# A nanobody against a plant calponin-homology domain: design review

The target is a calponin-homology (CH) domain-containing protein from Pentapetalae, possibly shown as one domain of a longer chain. The binder is a nanobody of 122 residues. Both are numbered sequentially along the chains shown.

Target sequence: MATSIGIMDSAYFVGRNEILTWINNRLQLNLTRIEEAASGAVQCQMMDMTYPGVVPMHKVNFDAKTEYDMIQNYKVLQDVFNKLKIEKHIEVSRLVKGRPLDNLEFLQWLKRYCDSVNGGIMNENYNPVERRVKGGNRNVKGPKSSKSLQTNTMNYSGSGDSLSMN

Starting binder sequence: QVQLVESGGGLVQAGASLRLSCAASGSMEGLTLVQMGWYRQAPGKQRELVAAIIVTVDVINYADSVKGRFTISRDRAKNMVYLQMNSLKPEDTAVYYCNFVFTRGPPAIGSWGQGTQVTVSS

Predicted starting complex, target first:
Amino acid sequence: MATSIGIMDSAYFVGRNEILTWINNRLQLNLTRIEEAASGAVQCQMMDMTYPGVVPMHKVNFDAKTEYDMIQNYKVLQDVFNKLKIEKHIEVSRLVKGRPLDNLEFLQWLKRYCDSVNGGIMNENYNPVERRVKGGNRNVKGPKSSKSLQTNTMNYSGSGDSLSMN
Amino acid sequence: QVQLVESGGGLVQAGASLRLSCAASGSMEGLTLVQMGWYRQAPGKQRELVAAIIVTVDVINYADSVKGRFTISRDRAKNMVYLQMNSLKPEDTAVYYCNFVFTRGPPAIGSWGQGTQVTVSS
Repeated sequence: MATSIGIMDSAYFVGRNEILTWINNRLQLNLTRIEEAASGAVQCQMMDMTYPGVVPMHKVNFDAKTEYDMIQNYKVLQDVFNKLKIEKHIEVSRLVKGRPLDNLEFLQWLKRYCDSVNGGIMNENYNPVERRVKGGNRNVKGPKSSKSLQTNTMNYSGSGDSLSMN
Repeated sequence: QVQLVESGGGLVQAGASLRLSCAASGSMEGLTLVQMGWYRQAPGKQRELVAAIIVTVDVINYADSVKGRFTISRDRAKNMVYLQMNSLKPEDTAVYYCNFVFTRGPPAIGSWGQGTQVTVSS
């Protein structure tokens, strides 16, 4: 087979914990579950780190908690894919449901894509926290799987928004 | 199948200029060029991005350490990328690699040159 982009390829044997480590280390976030990336904001910022400046980060909402807000993030991602000539279909309706397998599979594909662009080399000139703050997302420590967390954590306060005062 | 060859490196004194060139050869049929760039690797350090052109959206990025001193440019007709390096400093000493990123569909296909040495003496 000419391509290794299938989700069952050995290049995609990275499990849930390795994907979370990749996201947290590259974007300086604190995700503990894959479904916290269902909002699409992490995927947008991964593309911005891979191609600095390509994502209009002011349109990315790291606090997306409703399906509607998450879909807006995926619309940004789709536009970025179009601008970069990426012909990957994004299964938005499945991803925003927060199902771990669907989100893991997309993130595994995304990691392979980003690594193929930059050779796995971290861009030390990219400051992910600063990019989020300039985009209006104050010092986000980790996007949450917004639908379930919003319902069950409405008393949640004191998120990581205060780090913008570095 | 795509081969990249860097040229233009050498030994120069601090304050001098050099111009690096990178030529792509081989079969590019069916490939869409997305990005052209320069990376460098100093002894004992990891390879780092120096400058890149995202050709599909005409975005140019530079490492902070080279902003104002280095300029990336390209020749669309010849599939060449250049790095003009002015006001060179000893810390610019490194092997410089060019990198072209193509897509034929996912995933992207990154090609790397063999590198050209730049040595800046004080």

The structures are computed, and each verdict on binding is a prediction read from a modelled interface; nothing here was measured.

## The site and the starting interface

The site combines loop residues of the target, such as Tyr51, Pro52 and Ile121, with helix residues, such as Lys83, Tyr113, Ser116 and Val117. In the starting model, the binder's Val34 and Gln35 (CDR1) and Ile54 (CDR2) lay against target Tyr51. In CDR2, the side chains of Thr56 and Asn61 hydrogen-bonded to the target backbone at Lys83 and Pro52, and Val57 rested on Lys83. In CDR3, Val101 met Val117, while Ala108 packed against Tyr113 and Ser116 and made a backbone hydrogen bond to Ser116. Framework residues Tyr39, Arg47 and Trp112 gathered around Ile121.

## CDR3 beside Lys85 and Glu87

Per the model, binding after p.Arg104Glu moved neither up nor down relative to the starting design, which stayed in place. The substitution reversed a charge in CDR3, but neither the arginine nor the glutamate held a steady contact with the target. That probably explains the indifference.

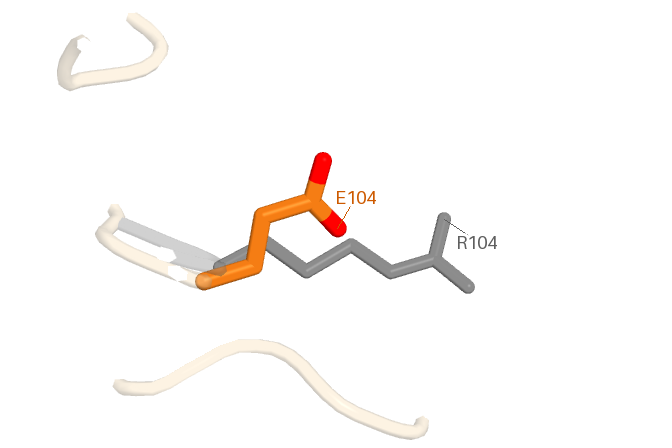
Close-up of p.Arg104Glu, with the old side chain in gray and the new one in orange; target residues are colored blue in these views, but none is close enough to be drawn here. These views use one predicted model apiece and draw its polar contacts as dashes; only those that persist from model to model count as bonds in the text.

The p.Thr103Lys variant's affinity probably sank far below that of the best design so far, so Thr103 was kept. This CDR3 threonine had only grazed target Lys85. Lysine offered a second positive charge near the first, and repulsion may have contributed. The model no longer settled on a binding arrangement it could trust.

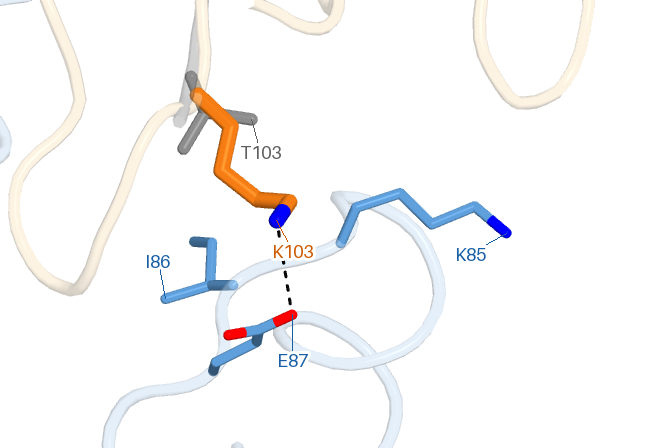
Close-up of p.Thr103Lys near target residues Lys85, Ile86 and Glu87.

## CDR1 and the Lys85 side chain

Here is the call for p.Thr32Glu + p.Ile60Thr: predicted binding was up, and the pair was carried forward. In CDR1, Thr32 had made slight contact with target Lys85; Glu32 packed against it. Opposite charges plausibly suit each other here. Residue 60, in CDR2, had no steady target contact before or after. Binder Tyr39 also gained packing and a hydrogen bond at Asn118, and Asp64 packed on Asn125. Because the substitutions arrived together, their shares of the gain cannot be separated.

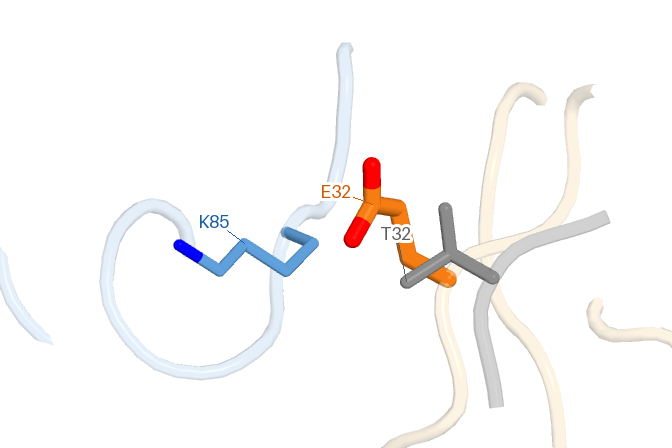
Close-up of p.Thr32Glu beside target Lys85.

## CDR2 residue 54 and CDR3 residue 103

Relative to the best design so far, p.Ile54Tyr + p.Thr103Met probably bound far worse, and it was set aside. Ile54 had packed on target Tyr51. Thr103, in the improved model, hydrogen-bonded through its side chain to the backbone of Lys85 and packed on Tyr113. With both residues replaced, no trustworthy placement emerged. Both new side chains were larger, but the step could not show which did the harm.

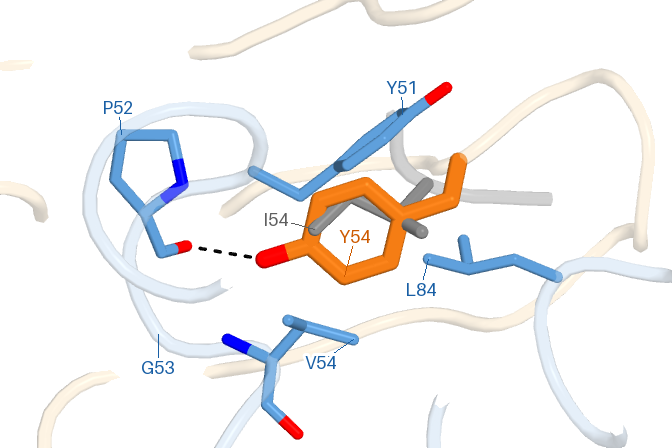
Close-up of p.Ile54Tyr, with target residues Tyr51, Pro52, Val54 and Leu84 among those drawn.

Per the model, binding after p.Ile54Met moved sharply downward relative to the best design so far, which again stood. Met54 left Tyr51 for target Val54 and Leu84, and the binder shifted. Glu32 gained a salt bridge with Lys85, and new hydrogen bonds formed at Glu124 and Asn125, but Tyr39 lost its contacts with Asn118 and Ile121. Methionine's longer, more flexible chain may fit less well than isoleucine's compact one.

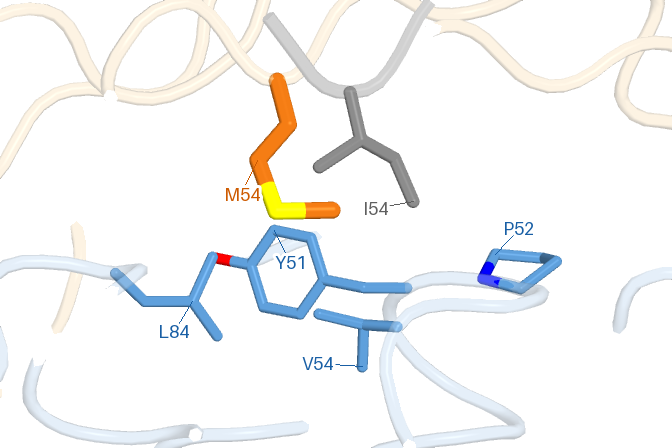
Close-up of p.Ile54Met, with target residues Tyr51, Pro52, Val54 and Leu84.

The p.Thr103Ile variant's affinity probably sank below that of the best design so far, which was retained. Ile103 packed on both Lys85 and Tyr113, but its hydrocarbon side chain could not replace threonine's hydrogen bond to the Lys85 backbone. That loss may be part of the cause. The binder also shifted, losing Tyr39's contacts with Asn118 and Asp64's packing on Asn125.

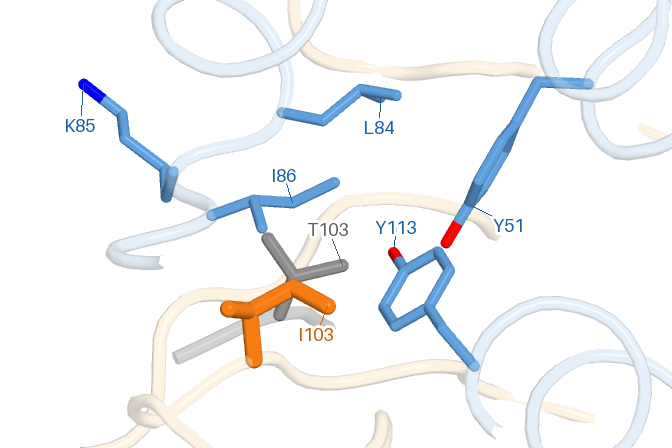
Close-up of p.Thr103Ile, with target residues Lys85 and Tyr113 among those drawn.

Here is the call for p.Ile54Tyr + p.Thr103Leu: predicted binding was down, by a large margin, and neither substitution was kept. Tyr54 packed on target Tyr51 and Val54 and hydrogen-bonded to the Pro52 backbone, so it was not short of contacts. Leu103, however, lay against Asn118 and Asn123 instead of Lys85 and Tyr113, in a different overall pose. The new contacts probably did not make up for the old arrangement, though the pair leaves the blame undivided.

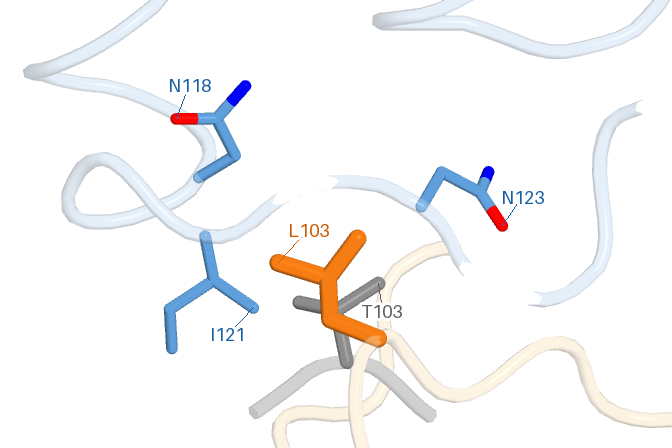
Close-up of p.Thr103Leu near target residues Asn118, Ile121 and Asn123, with the old binder laid onto the new pose.

## Around Glu87, Lys85 and Asn118

Relative to the best design so far, p.Arg104Trp probably bound far worse, and Arg104 remained. By this stage the arginine was packing on target Glu87 and forming a salt bridge with it, unlike in the starting model. Tryptophan carries no charge to maintain that bridge, a likely part of the loss. The model had no dependable pose for the variant.

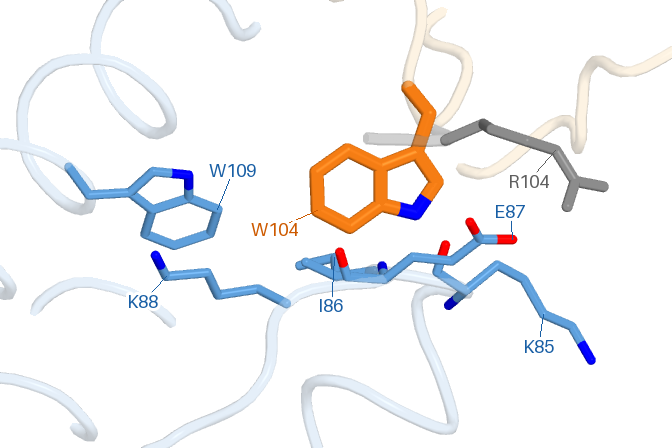
Close-up of p.Arg104Trp near target residues Glu87, Lys85 and Trp109, with the variant laid onto the earlier design's pose.

Per the model, binding after p.Glu32Val + p.Asn99Tyr moved downward relative to the best design so far, which was left unchanged. Val32 only skimmed Lys85, where Glu32 had packed, and it lacked the complementary charge. In CDR3, Asn99 had lightly touched target Asn118; Tyr99 held no steady contact. Tyr39 also lost Asn118, and Arg47 lost Ile121. The result is consistent with a useful Glu32, but does not isolate it.

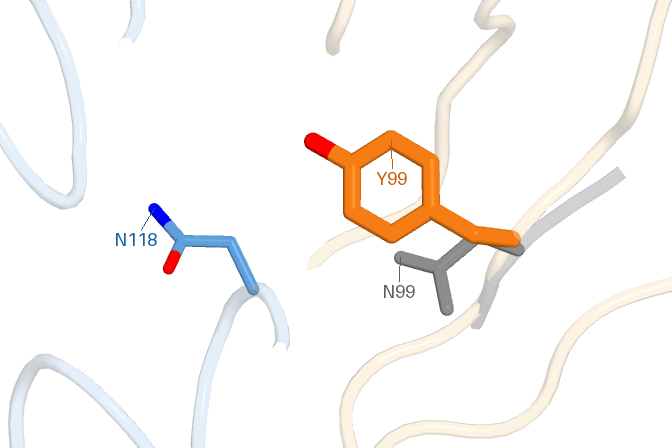
Close-up of p.Asn99Tyr near target Asn118.

## CDR2 over the Pro52 loop

The p.Asn61Arg variant's affinity probably sank far below that of the best design so far, so asparagine stayed. Asn61 had packed on target Pro52, with its side chain hydrogen-bonded to the backbone there. Arginine is much larger as well as charged, and its bulk may not have been accommodated. The computed placement was too uncertain to assign new contacts.

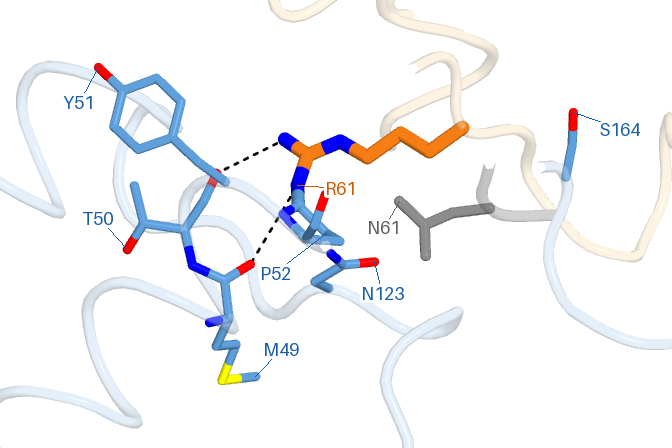
Close-up of p.Asn61Arg, with target residues Tyr51, Pro52 and Asn123 among those drawn.

Here is the call for p.Val59Ile: predicted binding was up, and the substitution joined the best design. Val59, in CDR2, had lightly touched target Pro52 and Gly53; the slightly larger Ile59 also reached Val54. That small hydrophobic extension may have helped. Elsewhere, Tyr39 lost its contacts with Asn118, while binder Glu48 no longer sat close to the like-charged Glu124.

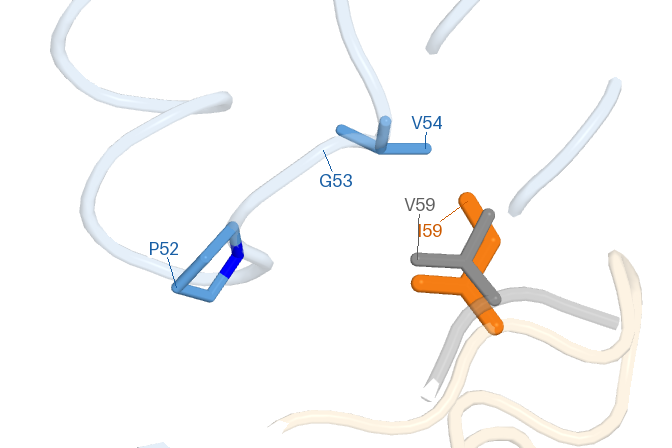
Close-up of p.Val59Ile beside target residues Pro52, Gly53 and Val54.

## CDR3 between Lys85 and Tyr113

Relative to the best design so far, p.Thr103Tyr probably bound far worse, and threonine was kept. In the current model Thr103 packed on Lys85; Tyr103 packed on Lys85, Ile86 and Tyr113. More contact therefore did not mean better predicted binding. Tyrosine's size may have been costly. Glu48 also returned to the neighborhood of Glu124, and Asp64 lost a backbone hydrogen bond to Asn125.

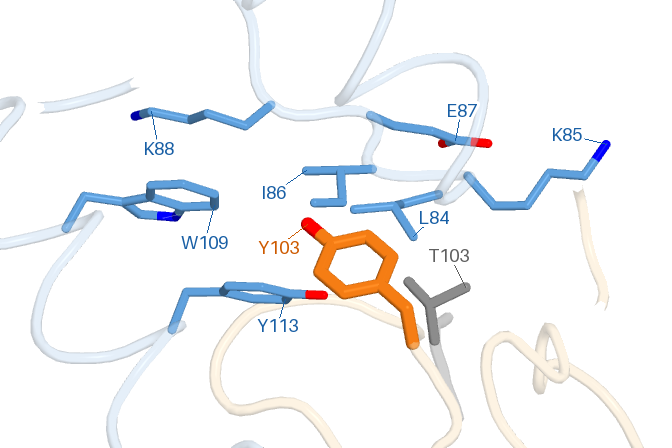
Close-up of p.Thr103Tyr, with target residues Lys85, Ile86 and Tyr113 among those drawn.

## CDR3 and CDR1 near Ser116, Val117 and Tyr51

Per the model, binding after p.Gly110Gln moved downward relative to the best design so far, so glycine remained. Gly110, in CDR3, had only brushed target Ser116. Gln110 packed on Ser116 and Val117, and its side chain hydrogen-bonded to their backbone. Ile59 and Asp64 also gained packing, on Gly53 and Asn125. These contacts do not explain the predicted loss.

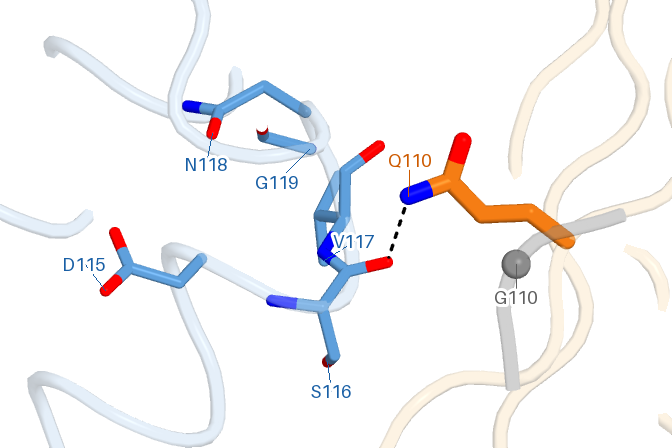
Close-up of p.Gly110Gln near target residues Ser116, Val117 and Gly119.

The p.Val34Ala variant's affinity probably sank below that of the best design so far, which kept its valine. Val34, in CDR1, had packed on target Tyr51, whereas the smaller Ala34 barely reached it. Lost hydrophobic surface is the likely reason.

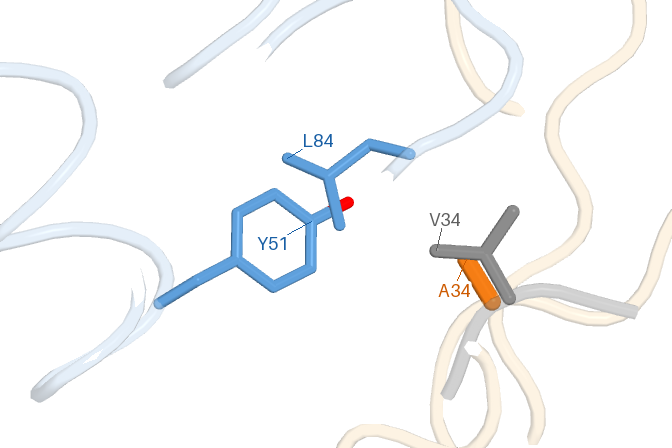
Close-up of p.Val34Ala near target residues Tyr51 and Leu84.

Here is the call for p.Val34Gly + p.Val101Leu: predicted binding was down, steeply, and both valines were retained. Val34 had packed on target Tyr51 and Val101, in CDR3, on Val117. Glycine removed the first side chain entirely, while leucine enlarged the second. The loss at Tyr51 fits the alanine result, but the effect of Leu101 remains hidden within the pair. The model found no pose worth relying on.

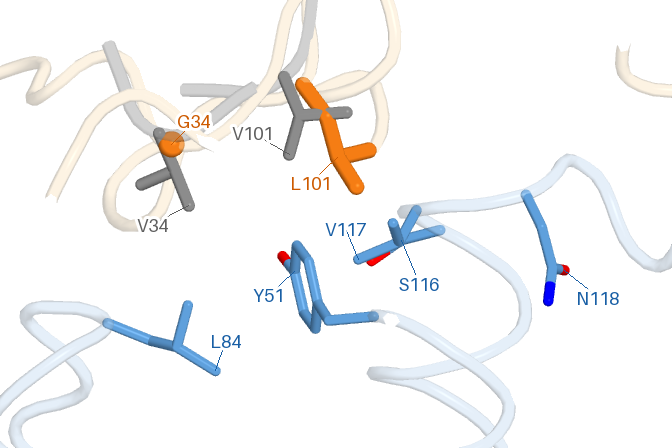
Close-up of p.Val34Gly + p.Val101Leu near target residues Tyr51 and Val117, with the variant laid onto the earlier design's pose.

Relative to the best design so far, p.Val101Tyr + p.Gly110Ser probably bound far worse, and neither was adopted. Val101 had packed on Val117, and Gly110 had only touched Ser116. Tyrosine is much bulkier than valine and may have crowded the site, but the pairing leaves serine's effect unknown. No reliable arrangement was predicted.

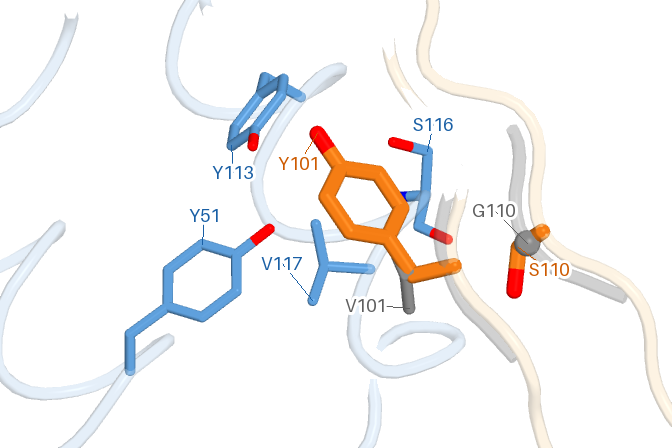
Close-up of p.Val101Tyr + p.Gly110Ser near target residues Tyr113, Ser116 and Val117, with the variant laid onto the earlier design's pose.

Per the model, binding after p.Gly110His moved upward relative to the best design so far, and the histidine was carried forward. His110's side chain hydrogen-bonded to the backbone of target Ser116 and Val117, where glycine had no side chain to do so. Gln110 had made similar bonds, so they cannot alone explain the gain. Arg104 added a backbone-to-backbone hydrogen bond with Glu87, and Asp64 packed on Asn125. Thr103 moved its packing from Lys85 to Tyr113, while Gln35 lost Tyr51 and Val101 lost Val117.

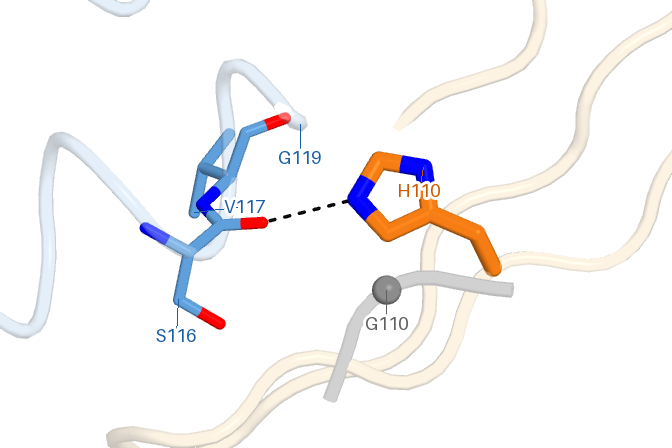
Close-up of p.Gly110His near target residues Ser116, Val117 and Gly119.

## The assembled interface

The best design overall combined p.Thr32Glu, p.Val59Ile, p.Ile60Thr and p.Gly110His. Its predicted binding was far better than the starting design's, with a confidently modelled interface.

Final binder sequence: QVQLVESGGGLVQAGASLRLSCAASGSMEGLELVQMGWYRQAPGKQRELVAAIIVTVDITNYADSVKGRFTISRDRAKNMVYLQMNSLKPEDTAVYYCNFVFTRGPPAIHSWGQGTQVTVSS

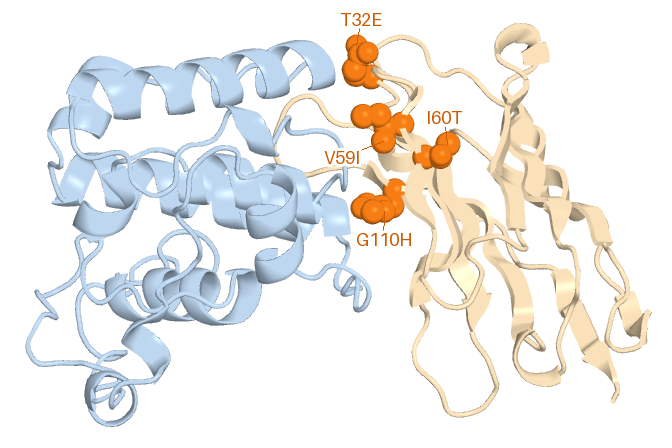
The whole final complex, with the target in pale blue, the binder in pale orange and the side chains that differ from the start as orange spheres.

## What this target wants from a binder

The predictions favor compact hydrophobic side chains around target Tyr51 and the Pro52–Val54 loop. Val34 and Ile54 should stay: trimming the first or replacing the second with methionine lowered predicted binding. Isoleucine suits position 59, and Asn61 is best left to hold Pro52.

Near the charged residues, the predictions favor Glu32 facing Lys85 and Arg104 facing Glu87. The case for Glu32 rests on paired substitutions. Arg104 was dispensable while it touched nothing, but its replacement by tryptophan was costly once the salt bridge had formed. Thr103 should remain small and polar; every larger residue tried there did worse, alone or in a pair, even when it gained contacts.

At Ser116 and Val117, histidine at position 110 is favored, glutamine is not, and serine was never tested alone. Val101 is a cautious keep: its larger replacements failed only in pairs, and its own contact with Val117 was absent from the final model. Tyr39, Arg47 and Trp112 around Ile121, and Ala108 at Ser116, were never substituted, so they are contacts to preserve rather than proven needs.

The main things to avoid are added bulk at positions 61 and 103, lost hydrophobic surface at 34, and judging a substitution by how many contacts it gains.